Student: The target is a bacterial DUF2283 domain-containing protein: MRVRVDQQADAIYLDLTGEKIESSEEVADGTILDYDRKSNMVGIEILDASKKTGEINTLQQMSLDVATFS

The starting nanobody is: QVQLVETGGGLVQPGGSLRLSCTASGFKFRKSYMNWVRQAPGKGLEWLSGISAASFEAYYADSVKGRFTISRDNAKNTLYLQMNSLQPDDTAVYFCARTKPSPDGPYFDYWGQGTQVTVSS

This is the structural model for those sequences.
Amino acid sequence: MRVRVDQQADAIYLDLTGEKIESSEEVADGTILDYDRKSNMVGIEILDASKKTGEINTLQQMSLDVATFS
Amino acid sequence: QVQLVETGGGLVQPGGSLRLSCTASGFKFRKSYMNWVRQAPGKGLEWLSGISAASFEAYYADSVKGRFTISRDNAKNTLYLQMNSLQPDDTAVYFCARTKPSPDGPYFDYWGQGTQVTVSS
């Protein structure tokens, strides 16, 4: 998974699979799912990202929380 | 009411360039996957290029890769196609179109009337 940020456009793209985008659908205001030709989800585009996250400075910081066995 | 209006077509000599524009209204352009397609005389539709809503990805058919460039200005609700190195085989009506997903695959649900491009000496 790659996370791409366009600070000028205030947008985020989650490239889930690396596959070609063939179509898109907005599922909530400013949240867009991207699909391949077979309708598999390949990405998520987030518009107006600063309004959703508060701060869109993802070049410096990203956290991943992964559940572990205990 | 959805409206897509293509402009910028015309007559051009082989090797020449044109820039097509498509102005969108009646839908949320910046949230849509947009395309250029063309139809040569007596032929079916040929997909040329597509661009994702936020412009992170752009794609091209092999027939135009390296010669044509898709872009968009979401603030102006406008889609562009820069066409360079035009040849007589590029003569067609050019349409902009919106892609919609479906269970049977993507299809174009809206497109304009088209703009004629003629490449001839």
């Amino acid at each position: 998974m790659r996370v791409r940020v366009d600070q000028q456009a205030d947008a985020i793209y989650l490239d889930l699979t690396g596959e070609k985008i063939e179509s898109s659908e907005e599922v909530a205001d400013g949240t867009i799912l991207d699909y391949d030709r077979k309708s598999n989800m390949v990405g998520i585009e987030i518009l107006d990202a600063s309004k959703k996250t508060g701060e869109i400075n993802t070049l410096q910081q990203m956290s991943l929380d992964v559940a572990t066995f205990s | 009411q959805v409206q897509l209006v293509e402009t910028g077509g015309g007559l051009v000599q082989p090797g020449g360039s044109l820039r097509l524009s498509c102005t969108a209204s009646g839908f949320k352009f910046r949230k849509s996957y947009m395309n250029w397609v063309r139809q040569a005389p007596g032929k079916g539709l040929e997909w040329l290029s597509g661009i994702s809503a936020a412009s992170f990805e752009a794609y091209y058919a092999d027939s135009v890769k390296g010669r044509f460039t898709i872009s968009r200005d979401n603030a102006k609700n406008t889609l562009y196609l820069q066409m360079n190195s035009l040849q007589p085989d590029d003569t067609a009506v050019y349409f902009c179109a919106r892609t919609k997903p479906s269970p049977d695959g993507p299809y174009f649900d809206y497109w304009g009337q088209g703009t004629q491009v003629t490449v001839s000496s």

Tutor: All structures and outcomes here are computed predictions, not measurements.

Student: Numbering each chain sequentially, what does the binder mutation Y59S do?

Tutor: Y59, in CDR2, rests against the target's K20 and I21 and hydrogen-bonds to the I21 backbone. The mutant ranks lower than the start. It has no reliable pose, but serine is probably too short to replace those contacts.

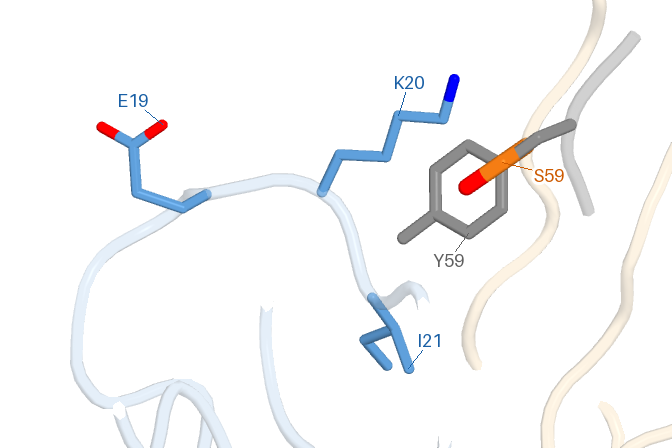
Y59S beside target E19, K20 and I21, with the old side chain gray, the new one orange and target residues blue. Dashes in these pictures mark polar contacts in a single prediction; the text counts only contacts that most of the models share.

Student: What about A53H with Y59R?

Tutor: Y59 holds that same loop, while the backbone of A53, also in CDR2, hydrogen-bonds to target E45. This pair comes out far behind in the prediction. Its placement is uncertain, and the blame cannot be divided between the mutations.

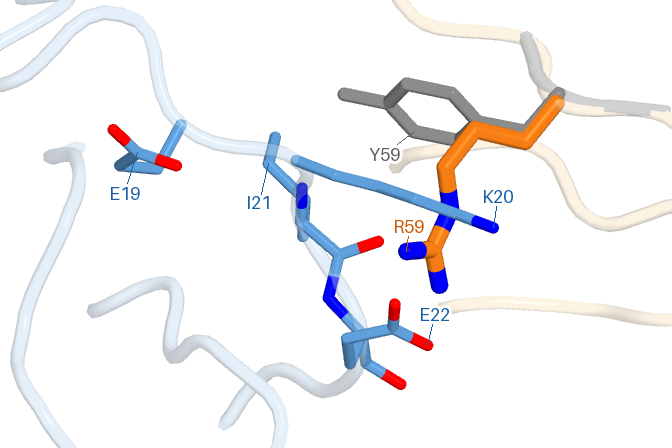
Y59R laid onto the earlier design's pose, near target K20, I21 and E22.

Student: And Y33R, in CDR1?

Tutor: Y33 lies against target I21 and E22 and hydrogen-bonds to the I21 backbone. Arginine is predicted to weaken binding greatly. No dependable structure emerges, though a flexible, charged chain may be a poor substitute for a ring against isoleucine.

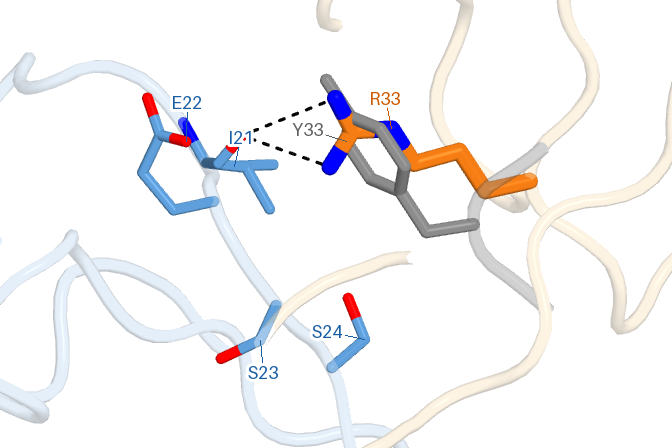
Y33R with target I21, E22, S23 and S24.

Student: How do S52Y and F56Y fare together?

Tutor: In CDR2, S52 only grazes target I21 and E45. F56 nestles against the target's strand residues R4, V5, D6, A11, I12 and Y13, and its backbone hydrogen-bonds to R4. The mutant ranks far lower and cannot be placed with confidence. Either enlarged side chain might crowd the interface.

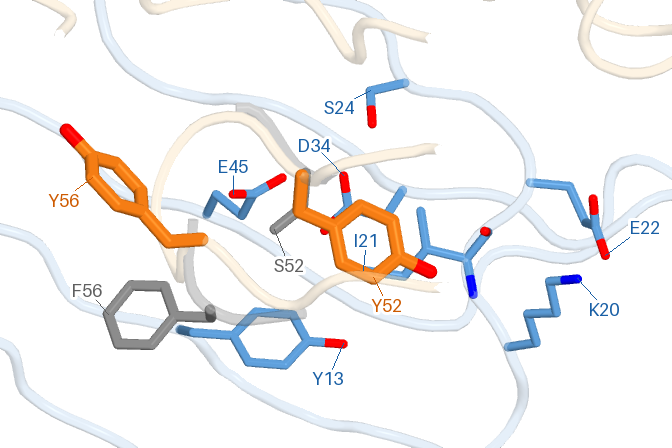
S52Y and F56Y overlaid on the earlier pose, near target Y13, I21 and E45.

Student: What happens with K31R and S52T?

Tutor: K31, in CDR1, touches target E26 and I32 and forms salt bridges with E26 and D29; S52 makes little contact. The pair ranks higher and becomes the best design so far. R31 keeps the lysine's contacts, reaches target L47 and adds a salt bridge to D48, while T52 settles against I21. In CDR3, S102 and P103 gain backbone hydrogen bonds to target S23, and S102 gains one to S24 but loses its bond to S39. Arginine's reach or threonine's extra methyl could be responsible.

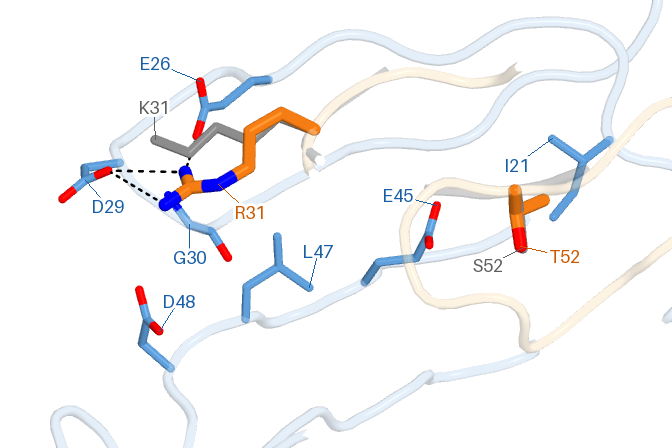
K31R and S52T with target I21, E26, D29, L47 and D48.

Student: With both carried forward, what does F56S do?

Tutor: F56 covers the target's strand patch around V5 and Y13. Serine is expected to hurt badly. Its contacts are uncertain, but so small and polar a group presumably leaves that surface uncovered.

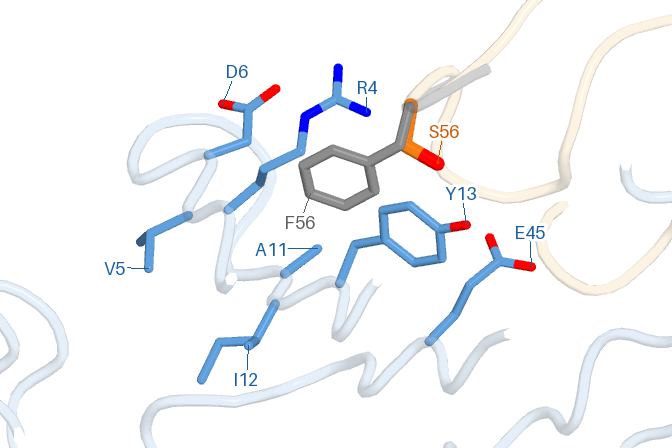
F56S laid onto the earlier pose, near target R4, V5, I12 and Y13.

Student: And F56I?

Tutor: This replaces the same ring on the same patch, and it also ranks far lower, with no trustworthy pose. Being hydrophobic seems insufficient here; the ring's size and flat shape probably matter.

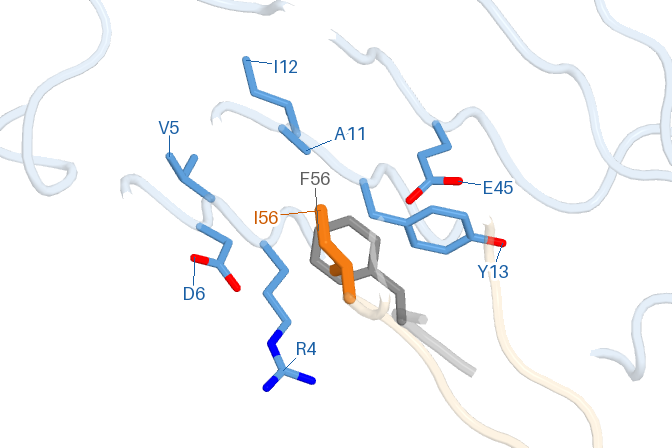
F56I with target R4, V5, I12 and Y13.

Student: What about Y59S combined with D104H?

Tutor: Y59 contacts target K20 and I21, and D104, in CDR3, hydrogen-bonds to target S39. The mutant comes out about level with the best design so far, so neither mutation is kept. S59 touches only K20, H104 retains the S39 bond, and binder K28 loses a salt bridge to target E26. Y59S alone ranks lower in the starting design, and the contacts do not explain why it is tolerated here.

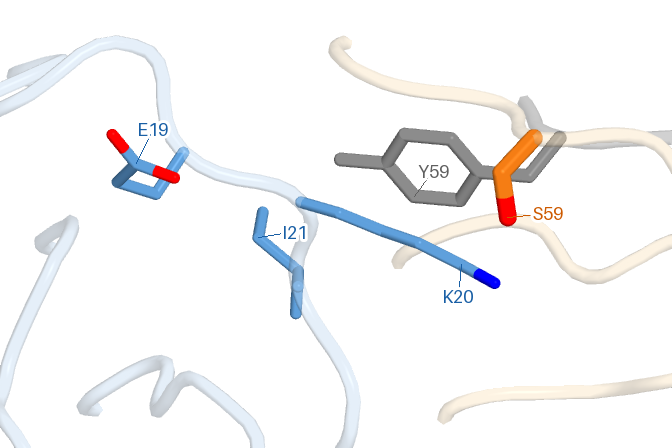
Y59S with target E19, K20 and I21.

Student: How does K28L with A53Y do?

Tutor: K28, in CDR1, makes that salt bridge to target E26, while A53 now just brushes target I32 and E45. The prediction puts this mutant far behind, without a clear pose. Lost charge, added bulk or both could account for it.

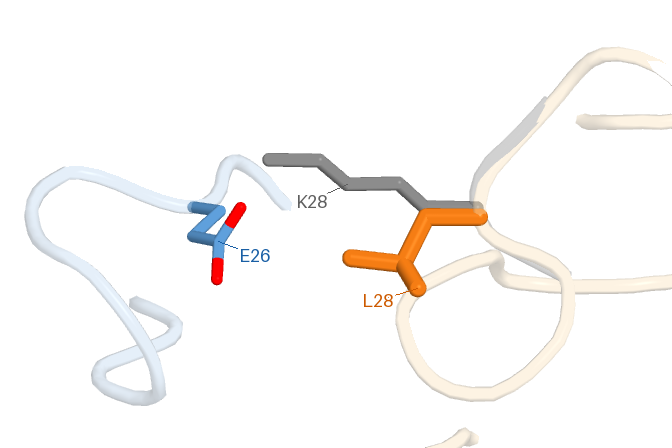
K28L overlaid on the earlier pose, beside target E26.

Student: And A53Y by itself?

Tutor: Only the alanine near target I32 and E45 changes, and the mutant again ranks far lower. Its geometry is unresolved, but the site probably lacks room for a ring. A53Y is thus enough for a large drop, which leaves the effect of K28L unknown.

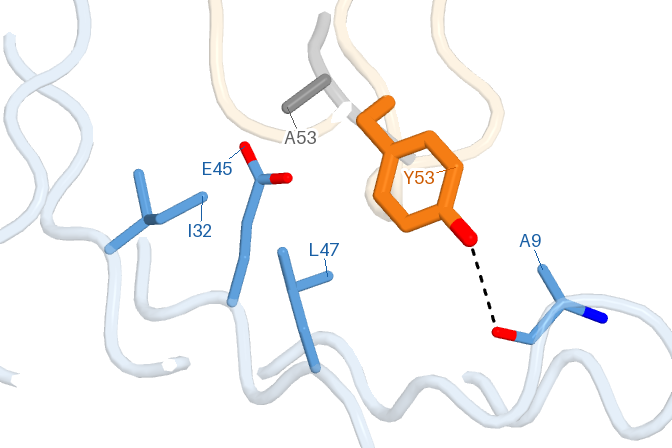
A53Y with target A9, I32, E45 and L47.

Student: What does Y33L do?

Tutor: Y33 now spans target I21, E22 and S23, still bonding to the I21 backbone. Leucine is predicted to weaken binding sharply. It touches only S23, and the CDR3 backbone bonds to target S23 and S24 disappear. Leucine likely lacks both the breadth and the hydroxyl that this stretch favors.

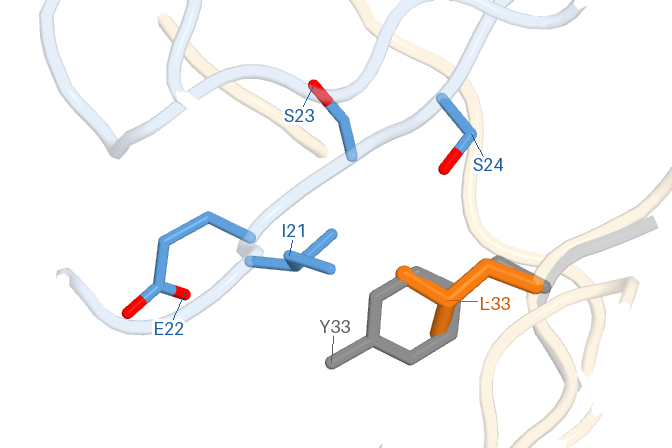
Y33L with target I21, E22, S23 and S24.

Student: What about R31S?

Tutor: R31 leans on target E26, I32 and L47 and forms salt bridges with E26, D29 and D48. Serine comes out ahead in the prediction, making this the best design so far. S31 still touches E26 and I32. Its own salt bridges are gone, but binder K28 and R30 each gain one to D29, and K28 also presses against E26. A few contacts elsewhere are lost, including binder D104's bond to target S39. A small residue may let its charged neighbors serve the acidic patch instead.

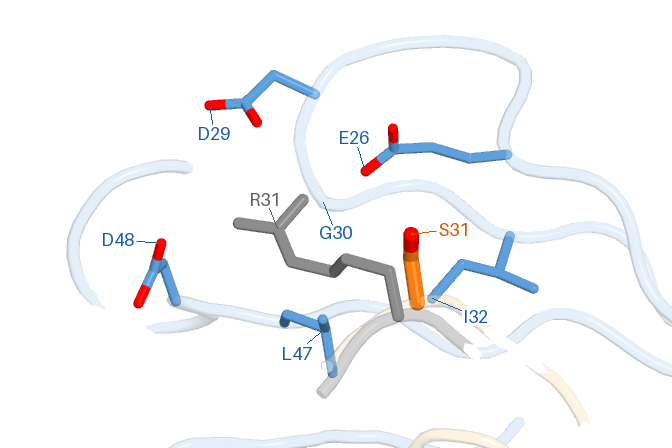
R31S with target E26, D29, I32, L47 and D48.

Student: Keeping S31, how does A53F fare?

Tutor: In this design the A53 backbone hydrogen-bonds to target E45. Phenylalanine ranks far lower and yields no convincing pose. As with tyrosine, crowding is the likely cause.

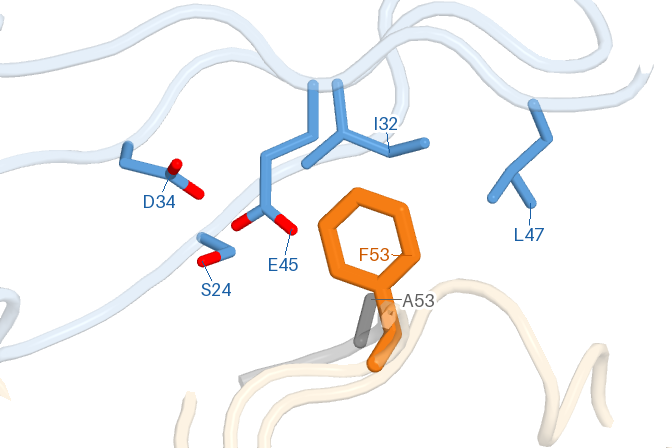
A53F with target I32, D34, E45 and L47.

Student: And Y59I?

Tutor: Y59 still lies on target K20 and I21 and bonds to the I21 backbone. Isoleucine is expected to hurt considerably. It keeps only the K20 contact, and binder F56 loses touch with target V5. Losing I21 may contribute, but cannot be the whole explanation, since the mutant with Y59S and D104H loses it too and stays level.

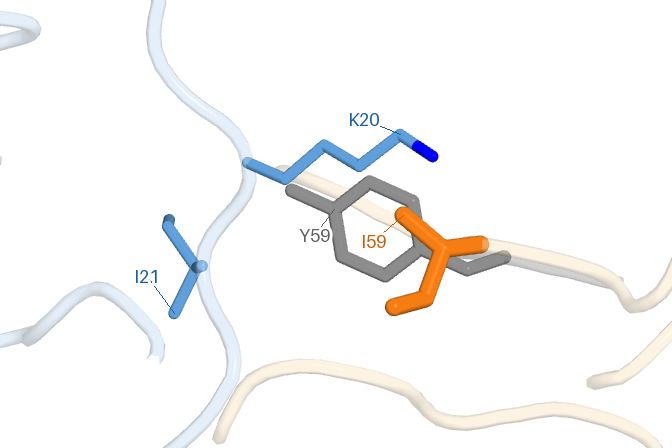
Y59I with target K20 and I21.

Student: What happens with T52H?

Tutor: T52 sits against target I21. Histidine falls far behind in the prediction. There is no reliable structure to inspect, but a ring may be too large where serine and threonine fit.

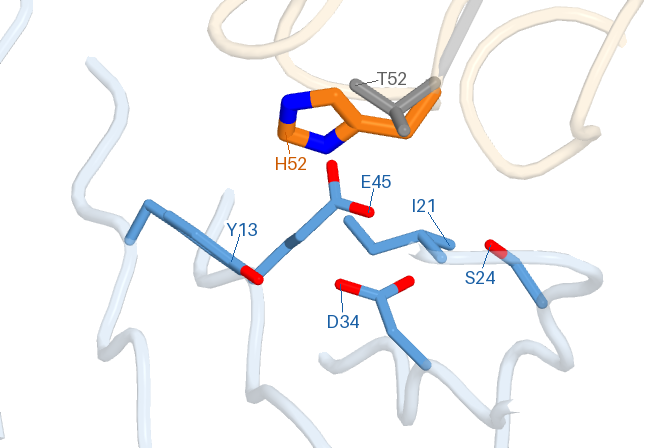
T52H with target Y13, I21, D34 and E45.

Student: How about F56V?

Tutor: F56 covers target R4 to D6 and A11 to Y13. The mutant ranks lower. V56 keeps the backbone bond to R4 but packs only against Y13 and E45, and binder P106 loses target E22. Valine probably covers too little of the patch, though the contacts do not explain why its drop is milder than isoleucine's.

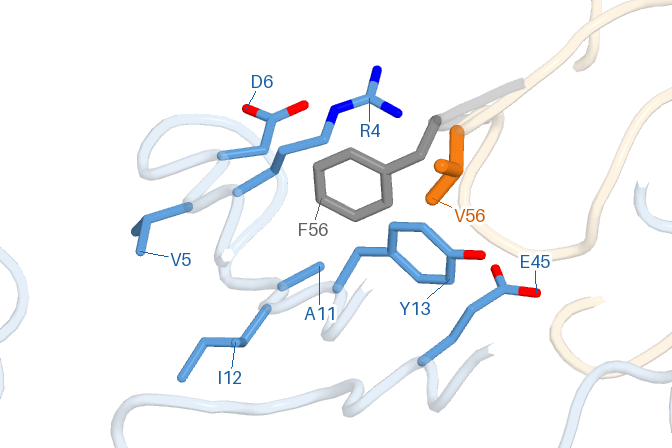
F56V with target R4, V5, Y13 and E45.

Student: And S31P with Y33N?

Tutor: S31 touches target E26 and I32, and Y33 holds target I21 to S23. Together the mutations are predicted to weaken binding greatly. P31 preserves the serine's contacts, whereas N33 trades the tyrosine's for a hydrogen bond to target S24. Binder R30 also loses its salt bridge to target D29. The missing ring is a plausible cause, but proline's share cannot be separated.

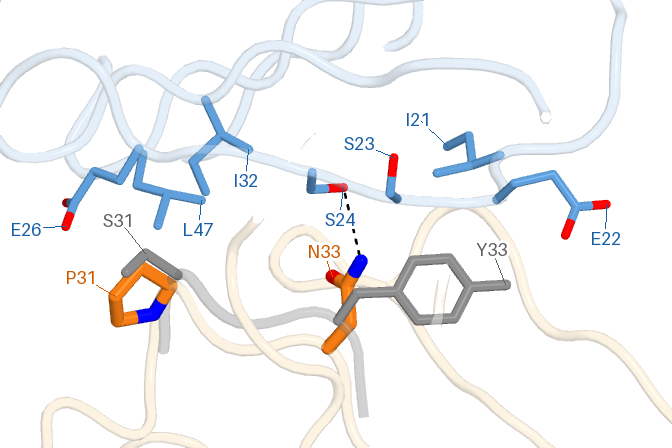
S31P and Y33N with target I21, S23, S24, E26 and I32.

Student: Which design ranks highest overall?

Tutor: The one carrying K31S and S52T relative to the start. It ranks far higher than the start, with a moderately confident predicted interface: QVQLVETGGGLVQPGGSLRLSCTASGFKFRSSYMNWVRQAPGKGLEWLSGITAASFEAYYADSVKGRFTISRDNAKNTLYLQMNSLQPDDTAVYFCARTKPSPDGPYFDYWGQGTQVTVSS

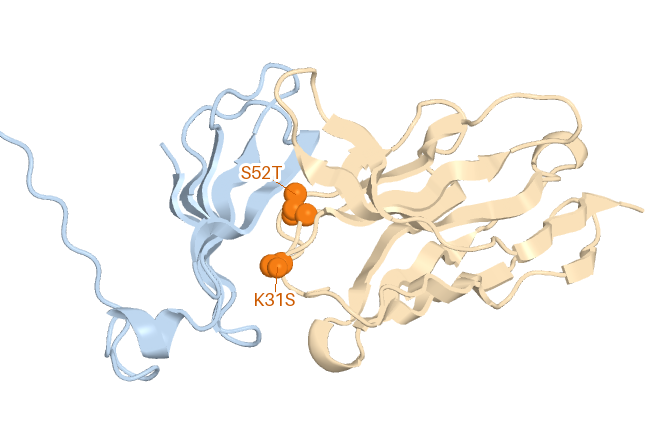
The whole final complex, target pale blue and binder pale orange, with side chains that differ from the start as orange spheres.

Student: What does this target want from a binder?

Tutor: The predictions favor aromatic anchors: F56 on the target's strand patch, and Y33 and Y59 hydrogen-bonding to the backbone of target I21 while packing around it. They favor small side chains nearby, with threonine at 52 against I21 and alanine at 53 beside target E45, although threonine's benefit is never isolated. At the target's acidic E26, D29 and D48, they prefer serine to arginine at binder position 31, with K28 and R30 supplying the positive charge. They disfavor rings at 52 or 53 and the tested replacements of Y33 and F56, and usually those of Y59.